# Replacements in a minibinder against a tryptophan synthase beta chain like protein

The target was a tryptophan synthase beta chain like protein from Gammaproteobacteria.

Target sequence: MRLIDNMVLEELFVQARSADRKRTHLLLHASHQEKVQRLLIAMVEGSYVEAHFHELPHQWEMFIVLQGEVQVCLHDEAGKVRQEQHFGPAHEAMIVELAPGDIHSVTCISERALLLEVKEGPFDPSFAKAFIQ

Starting minibinder, 65 residues: MSARERYKRNLLRYPLSVLEEYARDFGLYEVFAAKAGDIAKGVDALKAAMTDEQADEMMALAHDF

Modelled complex:
Amino acid sequence: MRLIDNMVLEELFVQARSADRKRTHLLLHASHQEKVQRLLIAMVEGSYVEAHFHELPHQWEMFIVLQGEVQVCLHDEAGKVRQEQHFGPAHEAMIVELAPGDIHSVTCISERALLLEVKEGPFDPSFAKAFIQ
Amino acid sequence: MSARERYKRNLLRYPLSVLEEYARDFGLYEVFAAKAGDIAKGVDALKAAMTDEQADEMMALAHDF
Repeated sequence: MRLIDNMVLEELFVQARSADRKRTHLLLHASHQEKVQRLLIAMVEGSYVEAHFHELPHQWEMFIVLQGEVQVCLHDEAGKVRQEQHFGPAHEAMIVELAPGDIHSVTCISERALLLEVKEGPFDPSFAKAFIQ
Repeated sequence: MSARERYKRNLLRYPLSVLEEYARDFGLYEVFAAKAGDIAKGVDALKAAMTDEQADEMMALAHDF
């Protein structure tokens, strides 16, 4: 049994506040080769995830917003926002799934947000993100 | 070609804003910004200045979202 307690979570938020990206994550799996990749993400105010997509057909993602609130946007290939949704415990939805190729951006819209991300492995850093221009 | 080398090549496809975030997080912003007028030269400077440990950590930072 592995406990991920509030002390671990507060340390992640301390790290997020000091990072230029205003976020950090904790990998819950042991290697990039695991079939189920799982990570906790701590975001604070000012964190923005640039619009991107995932090129490989297995790269579906699920985000669960455990605390706070984030905005997820879907973009077209020209970068235009085509859909916008807020997620969190105070909203009607706190869970979002993205298909591979969905061009998405994420913004922390509360003082802080905690997410659990689940995705299919293996993870290859050279296919982590692809960007429109 | 190693995963590290492939990742470093892929940095040329990254937007300027993302490259600047990474450079700041690893204390390499001044090296990158000295070449800011040419993203390819900025990326080359970044790749030349980062240690193997920084490259591995930068690869791990790409894991979220």

The target's site included a hydrophobic pocket formed by strand residues I41, M43, V49, F63, V106 and L115. Nearby lay basic R21, R23, K119 and K129, acidic E50, E61 and E117, and a loop bearing P125, S126 and F131. All structures were modelled, and every binding outcome is a prediction from those models, not a measurement.

## Trial 1: R13->F and L61->I

Binder R13 formed a salt bridge with target E55, while L61 rested against target R21 and hydrogen-bonded to it through the backbone. Computed binding went down sharply with the two replacements. No reliable pose emerged, so the loss of the charge pair is only one possible cause.

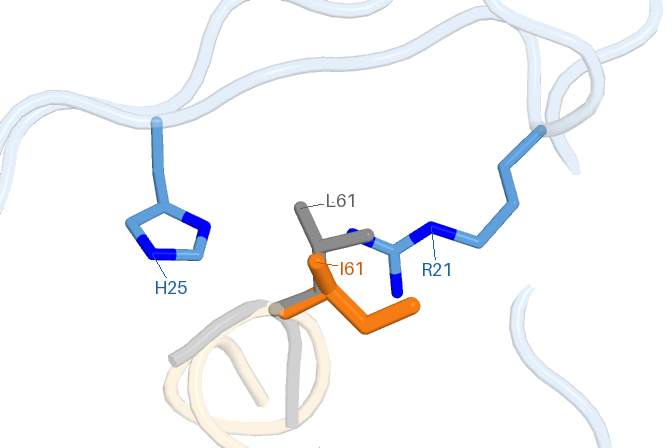
L61->I beside target R21 and H25, with the old side chain gray, the new one orange and target residues blue. Each close-up shows one of several predicted models, with close polar atoms joined by dashes; the text follows the consensus of the predictions, so the two can differ.

## Trial 2: F65->W

The binder's last residue, F65, filled the hydrophobic pocket, its backbone hydrogen-bonding to target H52, H54, H104 and E117. Predicted binding was about unchanged, and the start remained the running best. Tryptophan kept the same contacts, suggesting that the pocket accepted a larger ring without rewarding it.

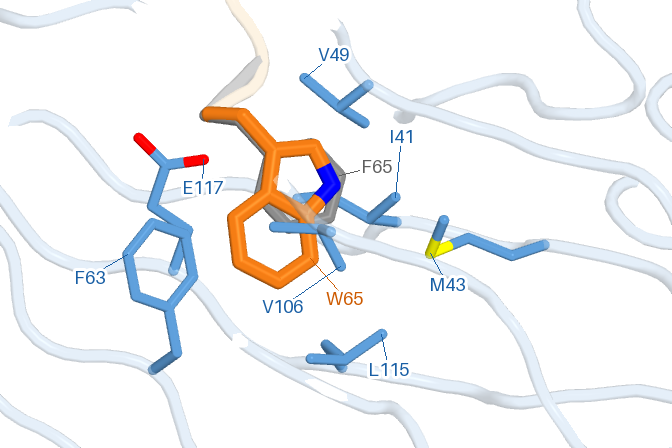
F65->W among target I41, M43, V49, F63, V106 and L115.

## Trial 3: Y14->S and F65->Y

Binder Y14 lay against target F131, and F65 occupied the pocket. This pair was predicted to bind far worse and could not be placed with confidence. Serine may have given up useful ring packing, or tyrosine's hydroxyl may have suited the nonpolar pocket poorly.

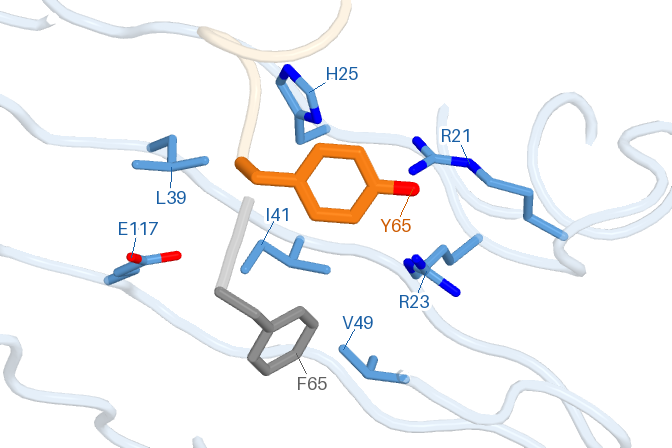
F65->Y laid onto the earlier design's pose, near target L39, I41, V49 and E117.

## Trial 4: S17->D

S17, in the binder's second helix, made a hydrogen bond to target E50. Aspartate here was expected to reduce affinity. The pose was uncertain, but repulsion between neighbouring carboxylates is a plausible reason.

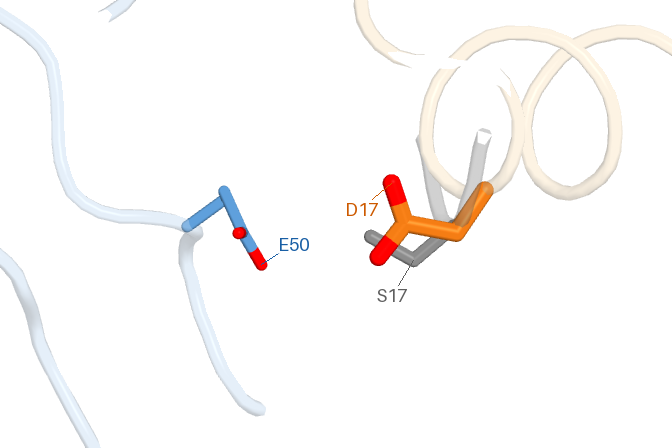
S17->D beside target E50.

## Trial 5: E21->D and F65->T

Binder E21 leaned on target R21, while F65 sat in the pocket. With both shortened, the design ranked worse and had no dependable pose. Threonine was probably too small for the pocket, though its effect could not be separated from the aspartate's.

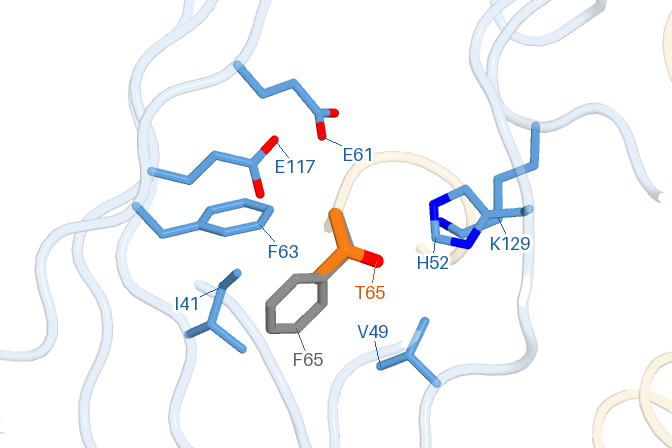
F65->T near target I41, V49, F63 and E117.

## Trial 6: Y7->F

Y7, in the binder's first helix, touched target P125. Removing its hydroxyl was predicted to improve binding, and this design became the running best. F7 still met the proline, while binder R24 gained a salt bridge to target D20 and binder H63 gained a hydrogen bond and packing with target K119. A less polar ring may have helped the binder settle, but the link to those gains is unclear.

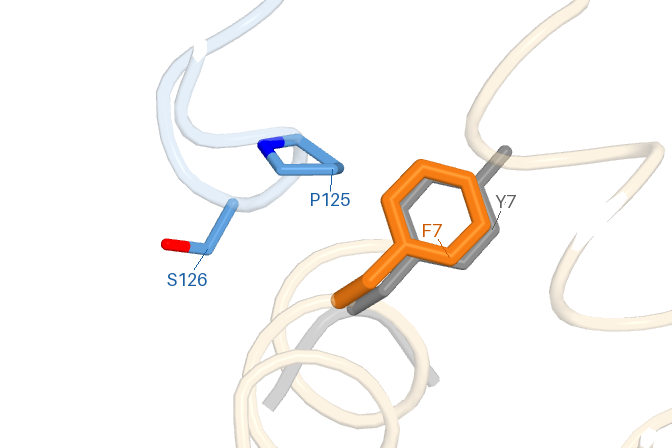
Y7->F beside target P125 and S126.

## Trial 7: Y14->D

Binder loop residue Y14, which packed against target F131, was now replaced alone. Computed binding fell steeply. No trustworthy pose was found, but a small, charged side chain was probably a poor partner for the target's aromatic ring.

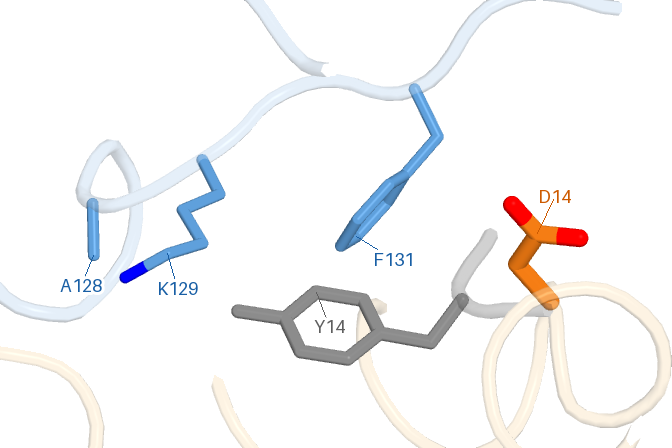
Y14->D near target A128, K129 and F131.

## Trial 8: F65->A

Alanine replaced the binder ring that spanned the pocket. The variant ranked worse than the running best. A65 kept most backbone hydrogen bonds and touched target V49 and F63, but no longer reached I41, M43, V106 or L115. The unfilled space likely explains the decline.

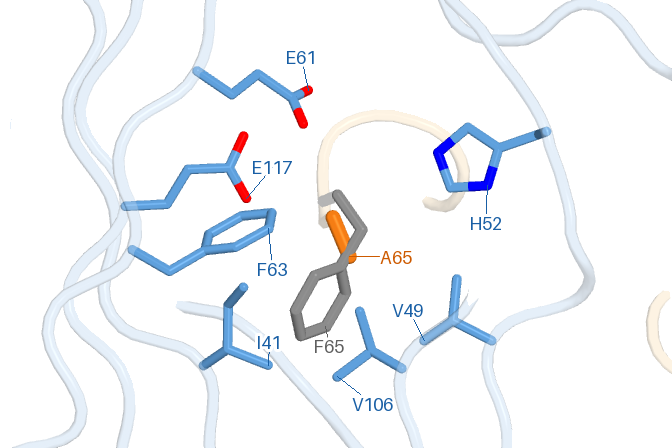
F65->A among target I41, V49, F63 and V106.

## Trial 9: F65->D

The same pocket-filling ring was exchanged for an acid. This was predicted to impair binding. Binder D65 formed a salt bridge with target K119, yet lost the hydrophobic contacts and sat close to target E61 and E117. Lost packing and repulsion apparently outweighed the new charge pair.

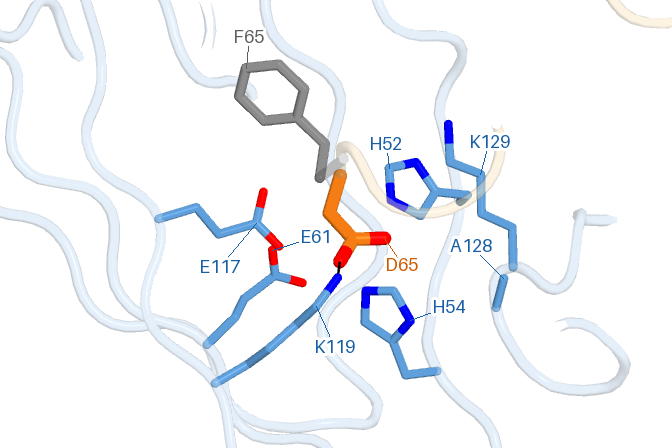
D65, from F65->D, near target H54, E61, E117 and K119.

## Trial 10: R6->M and R13->H

Binder R6 and R13 formed salt bridges with target D124 and E55, respectively. Replacing both sent computed binding down. M6 only grazed target D124 and S126, and H13 scarcely reached target F131. Losing the bridges may have loosened the first helix, though neither replacement was tested alone.

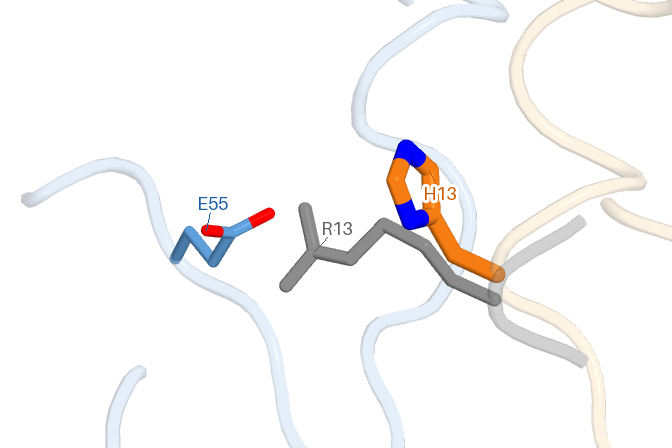
R13->H beside target E55.

## Trial 11: R6->F and A62->I

Binder R6 paired with target D124, and the backbone of A62 hydrogen-bonded to target K129. The more hydrophobic design was predicted to bind worse. Both new side chains touched target P125, with I62 also reaching A128, while binder F7 lost its hold on P125. The new packing may simply have displaced the old, at the price of a salt bridge.

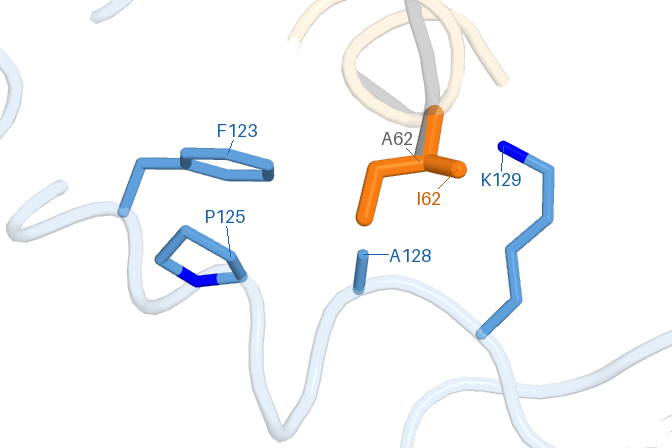
A62->I near target F123, P125, A128 and K129.

## Trial 12: D64->W and F65->Y

Binder D64 made salt bridges with target R21, R23 and K129, next to F65 in the pocket. Together these replacements were expected to lower affinity. W64 spread over target residues including H25, L27 and L39, without those bridges. Y65 touched target R23, I41 and V49 but missed the rest of the hydrophobic lining. Either loss could have contributed.

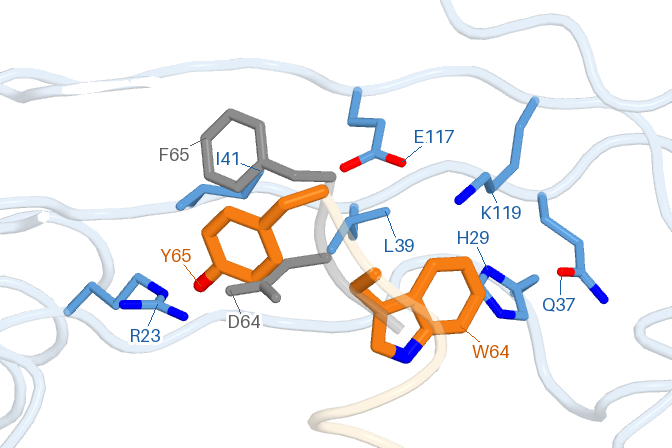
D64->W and F65->Y near target R23, H29, Q37, L39 and I41.

## Trial 13: A3->E and N10->T

Binder A3 had no lasting target contact, and N10 hydrogen-bonded to the backbone of target S126. Computed binding went up greatly, and both replacements were carried forward. T10 packed against S126 as well as hydrogen-bonding to it, and binder R13 gained a bond to the S126 backbone. The gain came despite losing the bridge from binder R6 to target D124 and the contact of binder F7 with P125. A closer fit around S126 is a plausible cause, although E3, still without a steady partner, may have helped through charge or helix stability.

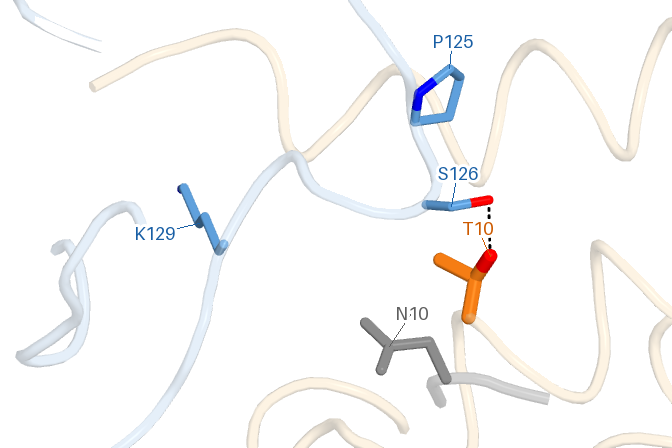
N10->T beside target P125, S126 and K129.

## Trial 14: P15->M and D25->S

Binder P15 rested on target F131. Binder D25 formed a salt bridge with target R21 and hydrogen bonds to the backbones of D20 and R21. The variant ranked far worse, with no reliable pose. Losing either proline's rigidity or aspartate's polar network could have been responsible.

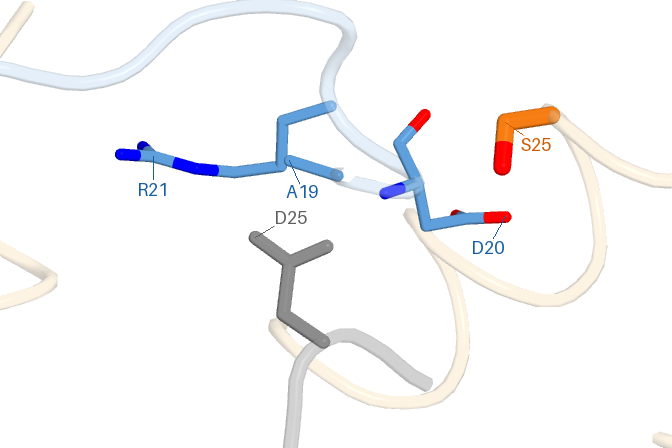
D25->S laid onto the earlier design's pose, beside target A19, D20 and R21.

## Trial 15: E21->K and D64->E

Binder E21 touched target R21 but lay near the like charges of D20 and E50, while binder D64 bridged to target R21, R23 and K129. The pair was expected to enhance affinity and joined the running best. K21 formed a salt bridge with target E50 and a hydrogen bond to the Y48 backbone. E64 kept both arginine bridges, lost the one to K129 and gained a hydrogen bond to target H25. Turning repulsion into attraction probably helped, but the two contributions were not separated.

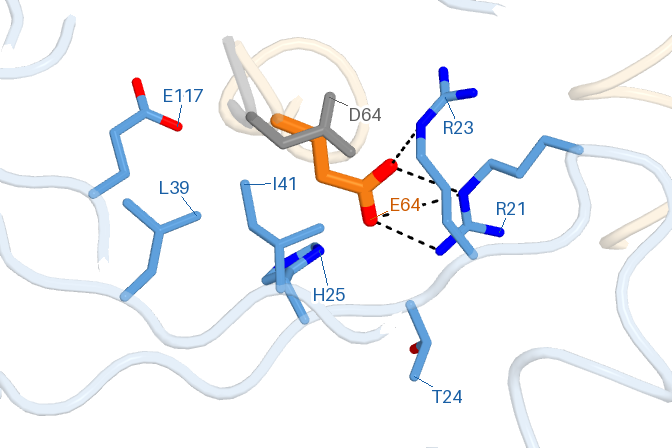
D64->E near target R21, R23 and H25.

## Trial 16: Y14->F and H63->Q

Binder Y14 lay on target F131. Binder H63 nestled among target L27, Q37, L39, K119 and F123, hydrogen-bonding to Q37 and K119. Computed binding went down with these replacements. F14 still met F131, but Q63 lost both side-chain hydrogen bonds and some packing, and binder S17 lost its bond to target E50. Glutamine may have fitted less well than a flat ring, though the missing tyrosine hydroxyl could also have mattered.

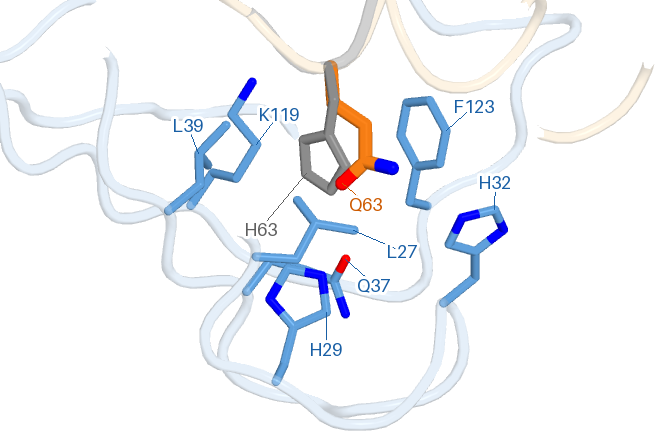
H63->Q among target L27, Q37, L39, K119 and F123.

## Trial 17: Y14->F and A60->K

Binder Y14 packed against target F131, whereas A60 only brushed target H25, H32 and F123. This combination was predicted to impair binding severely. F14 retained its contact and K60 reached target H32, so the local contacts did not explain so large a drop. The bond from binder S17 to target E50 vanished again, hinting at an indirect role for the tyrosine hydroxyl.

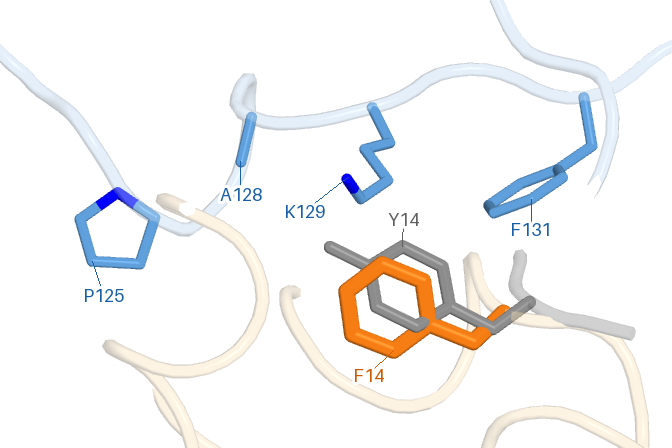
Y14->F near target P125, A128, K129 and F131.

## The final design and what the target wants

The overall best came from trial 15 and carried A3->E, Y7->F, N10->T, E21->K and D64->E. It was predicted to bind far better than the start, with a confidently modelled interface.

Final sequence: MSERERFKRTLLRYPLSVLEKYARDFGLYEVFAAKAGDIAKGVDALKAAMTDEQADEMMALAHEF

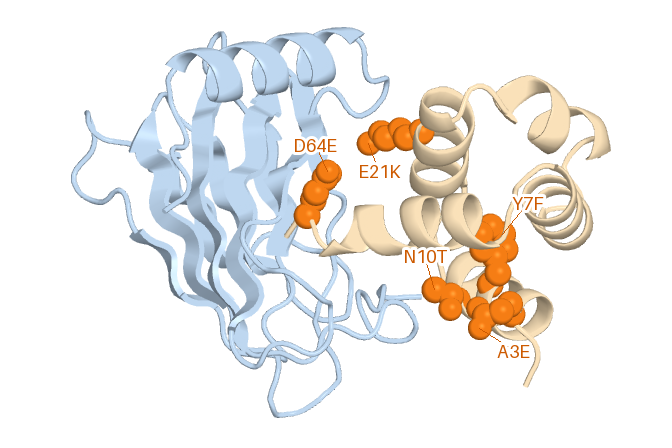
The final complex, with the target pale blue, the binder pale orange and side chains that differ from the start as orange spheres.

The predictions favor a binder tail with a large, nonpolar aromatic at 65 for the pocket, an acid at 64 for target R21 and R23, and histidine at 63 for target Q37 and K119. Along the target's loop, they favor binder F7, T10 against S126, R13 paired with E55, and Y14 and P15 against F131. Near target E50 they favor binder S17 and K21, with binder D25 engaging target R21. Only positions 7, 14, 17 and 65 were changed alone, so the other preferences are less certain.

The predictions argue against a small or acidic residue at binder position 65 and against aspartate at 14 or 17. More tentatively, they discourage exchanging salt bridges for hydrophobic bulk.